# Designing a nanobody against phosphopantetheine adenylyltransferase

The surface this nanobody covers on phosphopantetheine adenylyltransferase is built from helices, strands and the loops between them. It mixes hydrophobic side chains with acidic and basic ones, along with backbone groups available for hydrogen bonding.

Target sequence: MIVAICPGTFDPITNGHLDVIKRASRHFDRFIVGVAARADKLPLFDLQERVHMVKTATDCLPNVDVESFDTLLVEFAKSVGATAIVKGLRAISDFEYEFQMAQINQAMGEEIETFFMMASAEYTFVSSSAVREVASYGGSIRGLVPVEIERELADMFNRKFSSLEKGAV

Starting nanobody: EVQLVESGGGLVQPGRSLTLSCAASGFTFSSYIMGWYRQAPGKQRELVAAIQGGAPFYADSVKGRFTISRDNAKNSIYLQMNSLRPEDTALYYCARLSSDYDYRSVVWGQGTQVTVSS

Predicted structure:
């Protein structure tokens, strides 16, 4: 039984993420999308919102589970019995950093392999930050995010950005 | 605000030792891989050592001479540098590494200079 994890902040999940998840998950017996509770920057969506969106987007995938984690990635991998980490790549500069991370993880004495999957060309420029930026200008997120969450996510964006603006007094 | 503050750099003779310190603030320290990088004049910044939980990683060029450690109670990492060589001369950076999917996750300190004379 080969278990893999795919970590991310997913703030929100994008079609780039879903593409990698769909393509990678078929190569493992169990595939766990790990939603990081902590992020380098404060997420726009809270942990439960991010987990919900990932679950909804991946519900059709029979061997995909969604779990949150607030520990180091290697500790999370151990806790779920994973021996593989899957990461998507969009650019060569991403690879240099991710290669160093893979070396660090391997040197920790763990039998955890890191697999890289190149983003499909269609999604090279699709990122969570791009989705948030488009939404902040009132633009359509259609085609950037999974169709299963598109409407709900648009409503969530409207609430978030409305709450950041002062209303009429 | 995330801050990494290095100290302990200086001028030393070949064969001597130094200990670098890095005090961290503004994040949950125990949840991150921490590391030391260095940049010599005219060279690319390179990973020297990293620590994940209590497990260390070392570049081949420093194995057996350098020891990384972490003290979660003090939110600090340390680099014990023994048997220093002129080629260890560099600006040493404390770094917070990230394991998530986001591209721009490394946080850098300002650096502390280590010079191994002569």
């Amino acid at each position: 039984m080969i278990v893999a994890i795919c970590p991310g902040t997913f703030d929100p999940i994008t079609n780039g993420h879903l593409d990698v998840i769909k393509r990678a998950s078929r190569h493992f017996d169990r595939f766990i999308v790990g939603v990081a509770a902590r992020a380098d920057k404060l997420p726009l969506f809270d942990l439960q919102e991010r987990v919900h969106m990932v679950k909804t987007a991946t519900d059709c995938l029979p061997n995909v589970d969604v779990e949150s984690f607030d520990t180091l990635l290697v500790e999370f991998a151990k806790s779920v019995g994973a021996t593989a980490i899957v990461k998507g790549l969009r650019a060569i500069s991403d690879f240099e950093y991710e290669f160093q991370m893979a070396q660090i993880n391997q040197a920790m004495g763990e039998e955890i392999e890191t697999f890289f999957m190149m983003a499909s060309a269609e999604y090279t420029f699709v990122s969570s930050s791009a989705v948030r930026e488009v939404a902040s200008y009132g633009g359509s997120i259609r085609g950037l995010v999974p169709v299963e969450i598109e409407r709900e996510l648009a409503d969530m964006f409207n609430r978030k950005f409305s709450s950041l603006e002062k209303g009429a007094v | 605000e995330v801050q990494l503050v290095e100290s302990g750099g200086g001028l030393v003779q070949p064969g001597r030792s130094l200990t670098l310190s890095c005090a961290a603030s503004g994040f949950t320290f125990s949840s991150y891989i921490m590391g030391w990088y260095r940049q010599a004049p005219g060279k690319q910044r390179e990973l020297v050592a990293a620590i994940q939980g209590g497990a260390p990683f070392y570049a081949d060029s420093v194995k057996g001479r350098f020891t990384i450690s972490r003290d979660n109670a003090k939110n600090s990492i340390y680099l014990q540098m023994n048997s220093l060589r002129p080629e260890d001369t560099a600006l040493y950076y404390c770094a917070r590494l990230s394991s998530d999917y986001d591209y721009r996750s490394v946080v850098w300190g300002q650096g502390t200079q280590v010079t191994v004379s002569s």

Residues are numbered sequentially along each chain, without an antibody numbering scheme. Each mutant is compared with the parent, meaning the best design so far. All structures and outcomes here are model predictions, untested by experiment.

## S98R

The starting nanobody has no reliably predicted pose, so S98 in CDR3 has no assignable contacts. With arginine there, the mutant ranks lower and is dropped. Its placement is also uncertain, leaving no contacts to explain the result.

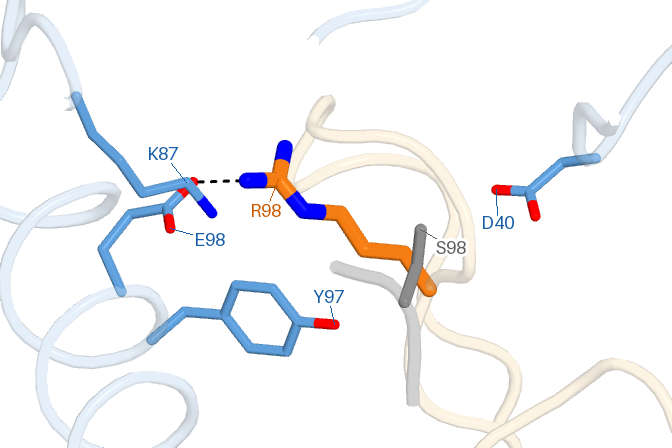
S98R with target D40, K87, Y97 and E98, showing the old side chain in gray, the new one in orange and target residues in blue. Dashes in these pictures mark polar contacts in a single prediction; the text follows the consensus of the predictions, so the two can differ.

## Y101W+Y103D

Two CDR3 tyrosines, likewise without defined contacts, are replaced together. The predicted effect is positive, and this mutant becomes the parent.

A pose now emerges. W101 lies against target C6, H17, V20, K87 and G88 and hydrogen-bonds to the P7 backbone. D103 forms a salt bridge with target R132 and a hydrogen bond to the S129 backbone. Both ring packing and charge pairing may help, but their contributions cannot be separated here.

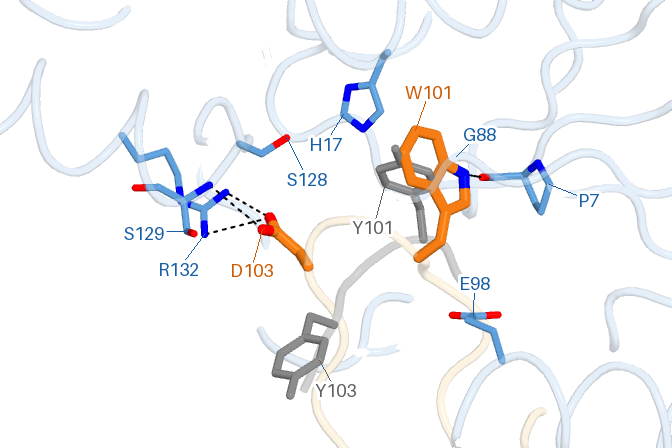
Y101W+Y103D with target residues including P7, H17, G88, S129 and R132.

## R104W

In CDR3, R104 rests on target D94 and Y97 and makes salt bridges with D94 and E98. The tryptophan mutant ranks far lower and has no dependable pose. This acidic patch probably favors a positive charge, which tryptophan cannot supply.

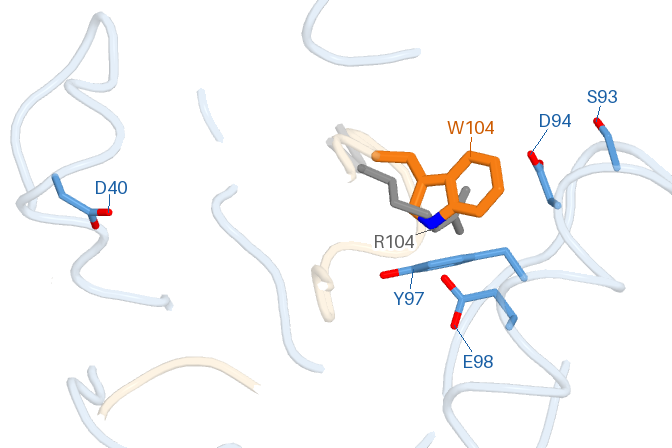
R104W with target S93, D94, Y97 and E98.

## L97T

L97 of CDR3 sits against target M101. The predicted effect of threonine is strongly negative, and the nanobody's placement becomes uncertain. A shorter, more polar side chain likely covers the hydrophobic methionine poorly.

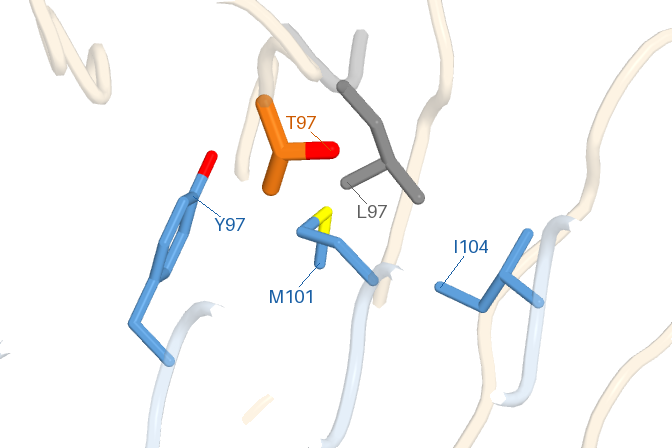
L97T with target Y97, M101 and I104.

## Q52L

Q52 in CDR2 touches target L72, V74 and M108 and hydrogen-bonds to N105. Leucine leaves the ranking about level, so the parent stays.

L52 contacts target I104 and M108. At target D40, binder R96 gains a contact while binder S105 loses a backbone hydrogen bond. The new packing may roughly offset the lost polar bonds.

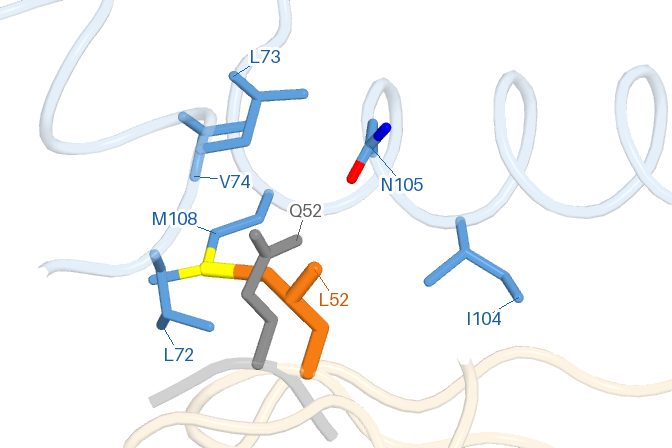
Q52L with target L72, V74, I104, N105 and M108.

## D102I

D102 in CDR3 hydrogen-bonds to target H17 and S128, lies against H17 and S127, and forms a salt bridge with R90. With isoleucine, the design ranks far lower. No reliable pose remains, plausibly because a hydrocarbon side chain cannot maintain this polar network.

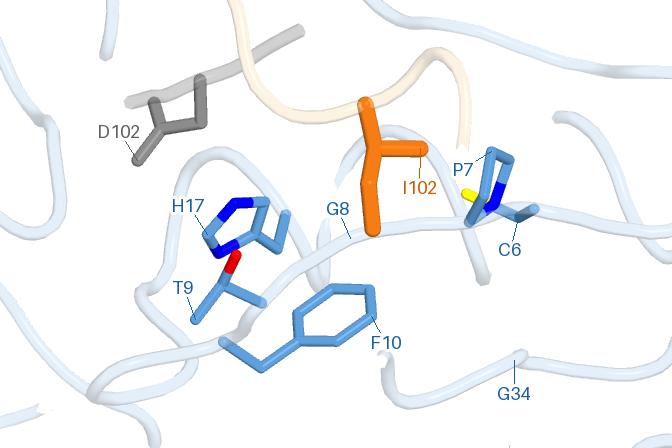
D102I overlaid on the parent's pose, with target P7, G8, T9, F10 and H17.

## W101T

W101 occupies the site lined by target C6, H17, V20, K87 and G88, bonding to the P7 backbone. The threonine mutant ranks about the same, and the parent keeps tryptophan.

T101 only grazes target T9, D40 and K87. Binder D102 loses its salt bridge to target R90, among other losses, while the backbone of binder S99 gains a hydrogen bond to target K87. These contacts do not explain the level result, which cautions against assuming that a well-packed residue is essential.

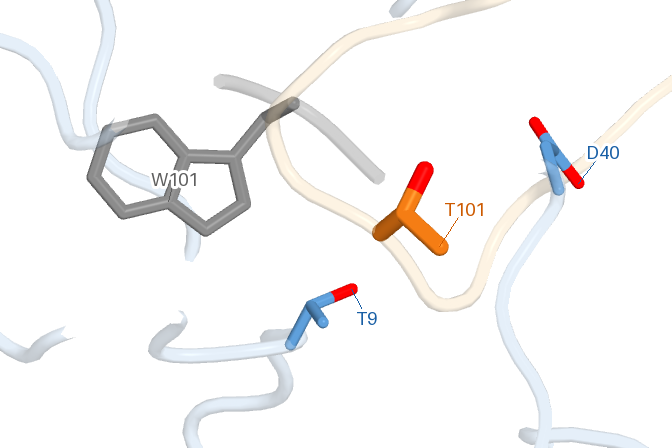
W101T with target T9 and D40, the parent overlaid on the mutant's pose.

## S98L

S98 hydrogen-bonds to target D40 and, through its own backbone, to target Y97. The predicted effect of leucine is roughly neutral, and serine stays.

L98 keeps only the backbone bond. New hydrogen bonds from binder Y32 to target D40 and from binder S99 to target K87 may compensate.

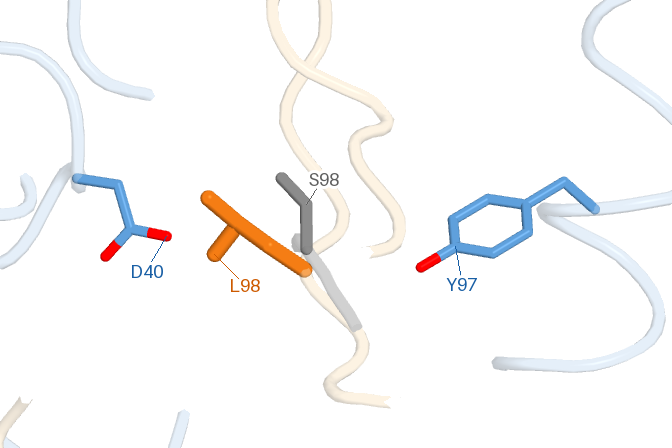
S98L with target D40 and Y97.

## S99Y

S99 in CDR3 makes only glancing contact with target P7, L73 and K87. Tyrosine has a large positive predicted effect and is carried forward.

Y99 packs against target A36, and its backbone hydrogen-bonds to target K87, while binder S105 loses its hold on target D40. The ring probably fills space that serine leaves empty.

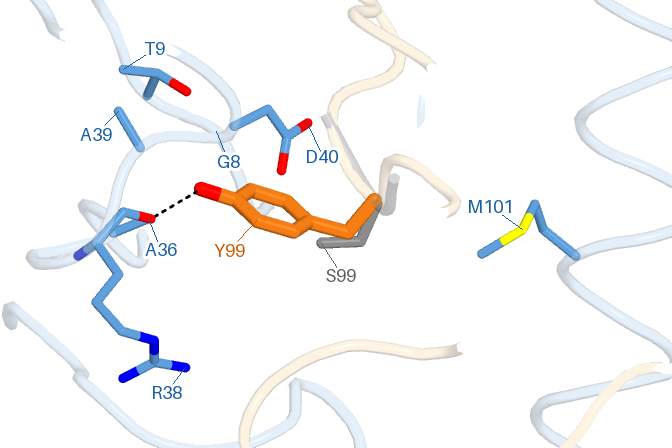
S99Y with target G8, T9, A36, R38, A39 and D40.

## F57W

F57 in CDR2 lies on Q103 and I104 of a target helix. The tryptophan mutant ranks higher and becomes the parent.

W57 touches the same two residues, so its broader ring may simply cover them better. The gain comes even though binder R104 loses its salt bridge with target E98.

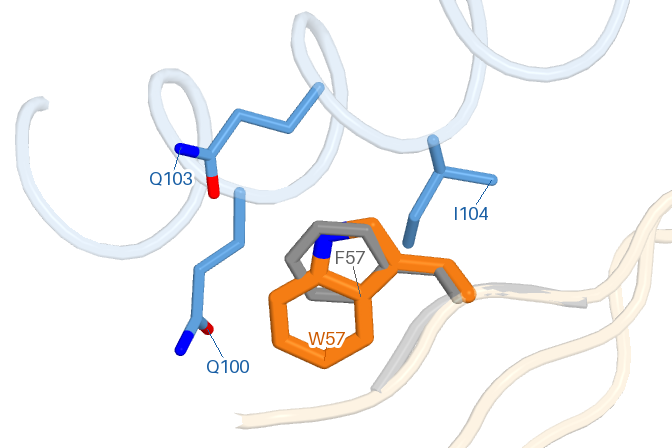
F57W with target Q100, Q103 and I104.

## S31R

S31 in CDR1 hydrogen-bonds to the backbone of target D70. Arginine makes little difference to the ranking and is not kept.

R31 leans against target R38, where repulsion between like charges may cancel the benefit of packing. Elsewhere, binder R104 regains its bridge to target E98.

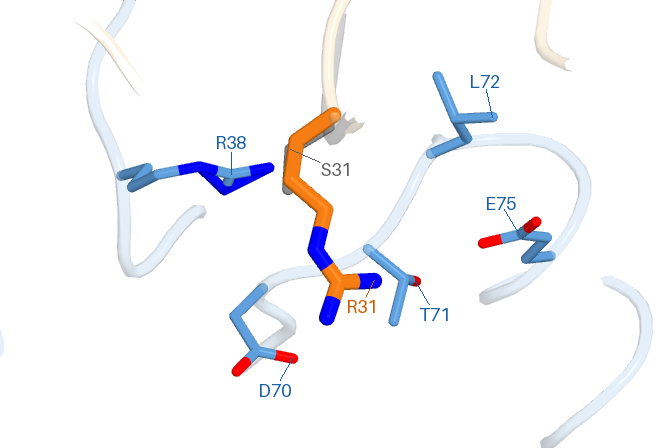
S31R with target R38, D70, T71, L72 and E75.

## S98L after S99Y and F57W

S98 still bonds to target D40 and Y97, but the parent now carries Y99 and W57. This time leucine ranks far lower, with no trustworthy pose.

Perhaps the neighboring tyrosine prevents the adjustments that accommodate leucine in the earlier parent. Tolerance of a replacement can depend on the surrounding sequence.

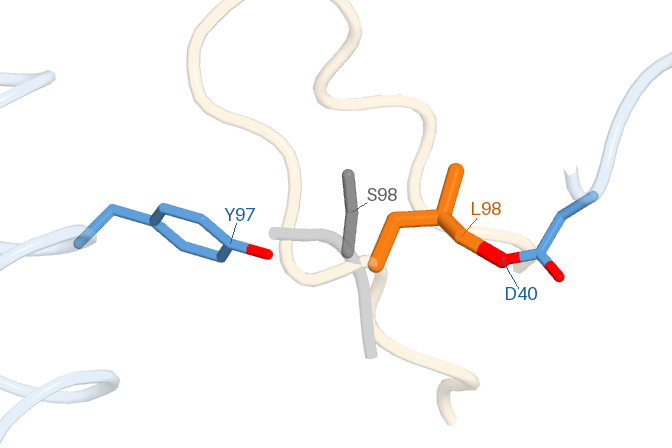
S98L with target D40 and Y97.

## G54D

G54 in CDR2 has no persistent contact with the target. The ranking is essentially unchanged with aspartate, and glycine remains. D54 finds no lasting partner either, which likely explains the indifference.

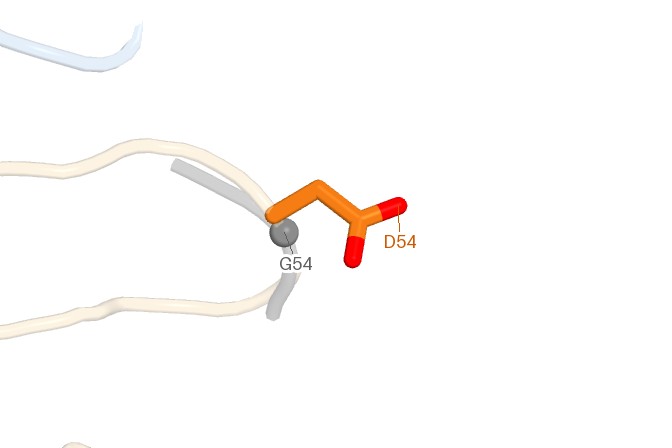
G54D, with no target residue near enough to draw.

## W101L+S105N

W101 retains its packing around target H17 and G88 and its bond to the P7 backbone, while S105, also in CDR3, just brushes target D40. Together, the replacements have a strongly negative predicted effect.

L101 contacts target E98 instead, and binder N105 rests on target D40. Binder D102 loses a backbone hydrogen bond to target R90, and binder D103 loses contact with target S128, suggesting a shifted loop. Because an earlier parent tolerates W101T, the loss of tryptophan cannot be assumed to be the cause.

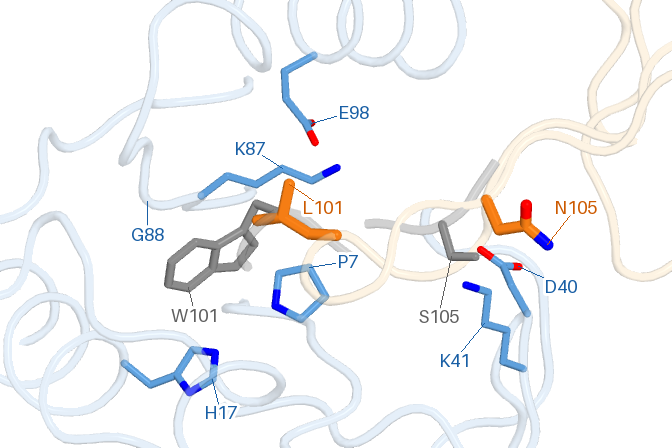
W101L+S105N with target P7, H17, D40, K87, G88 and E98.

## Q52G

Q52 still contacts target L72, V74 and M108 and hydrogen-bonds to target N105. The glycine mutant ranks higher and takes over as parent.

G52 scarcely reaches target L72 and M108, and binder I33 now packs against M108 in place of binder A55. Since leucine here is neutral, the glutamine's hydrogen bond seems dispensable, and removing the side chain may let the surfaces settle together.

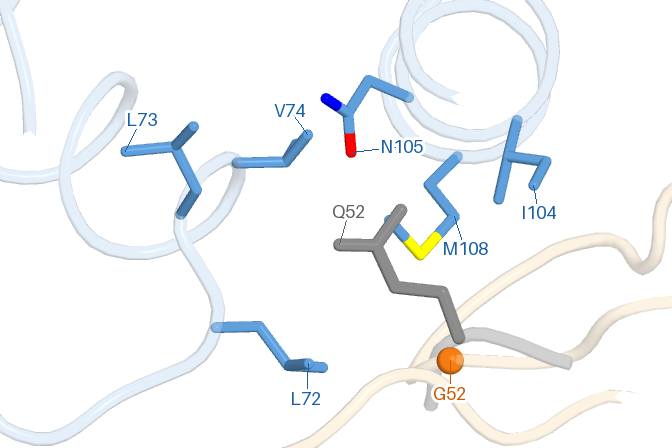
Q52G with target L72, V74, I104, N105 and M108.

## S31L

S31 now touches target R38 and hydrogen-bonds to both R38 and the D70 backbone. Leucine ranks about level with the parent and is not adopted.

L31 lies against target R38, D70 and T71, apparently trading hydrogen bonds for packing of similar value.

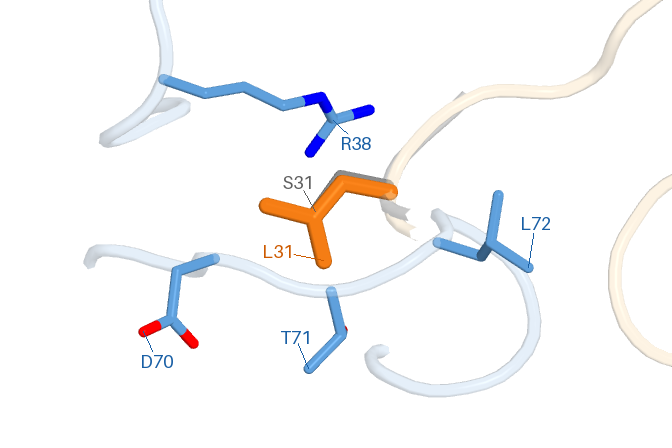
S31L with target R38, D70, T71 and L72.

## The resulting design

The best design carries Q52G+F57W+S99Y+Y101W+Y103D. It ranks far higher than the start, and its interface is predicted with confidence.

Final sequence: EVQLVESGGGLVQPGRSLTLSCAASGFTFSSYIMGWYRQAPGKQRELVAAIGGGAPWYADSVKGRFTISRDNAKNSIYLQMNSLRPEDTALYYCARLSYDWDDRSVVWGQGTQVTVSS

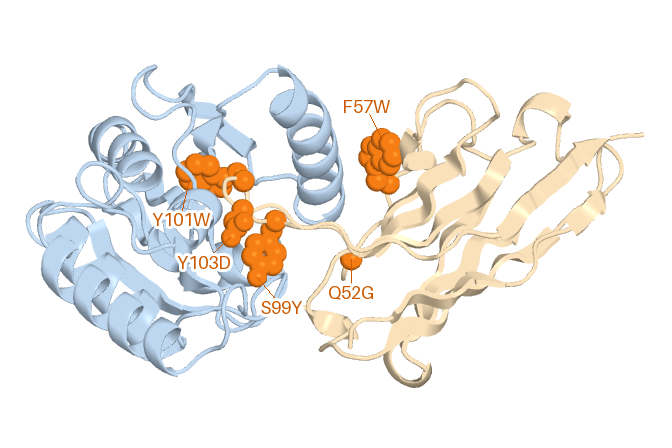
The final complex, with the target in pale blue, the nanobody in pale orange and side chains that differ from the start as orange spheres.

## What this target wants from a binder

The predictions favor an interface carried by CDR3, with charges matched to the target. Binder D102 pairs with target R90, binder D103 with target K41 and R132, and binder R104 with target D94.

They also favor hydrophobic or aromatic side chains in particular places: leucine at binder position 97 against target M101, tyrosine at 99 against target A36 and F69, and tryptophan at 57 against target Q103 and I104. Binder W101 packs extensively, although its individual benefit is unproven. Glycine does best of the residues tried at binder position 52, while positions 31 and 54 tolerate the replacements tried.

The models argue against swapping the binder's charges at 102 or 104 for hydrophobic groups, placing threonine at 97, or combining W101L with S105N. At 98 they favor keeping the small serine that bonds to target D40, since larger side chains are neutral at best and can rank far lower.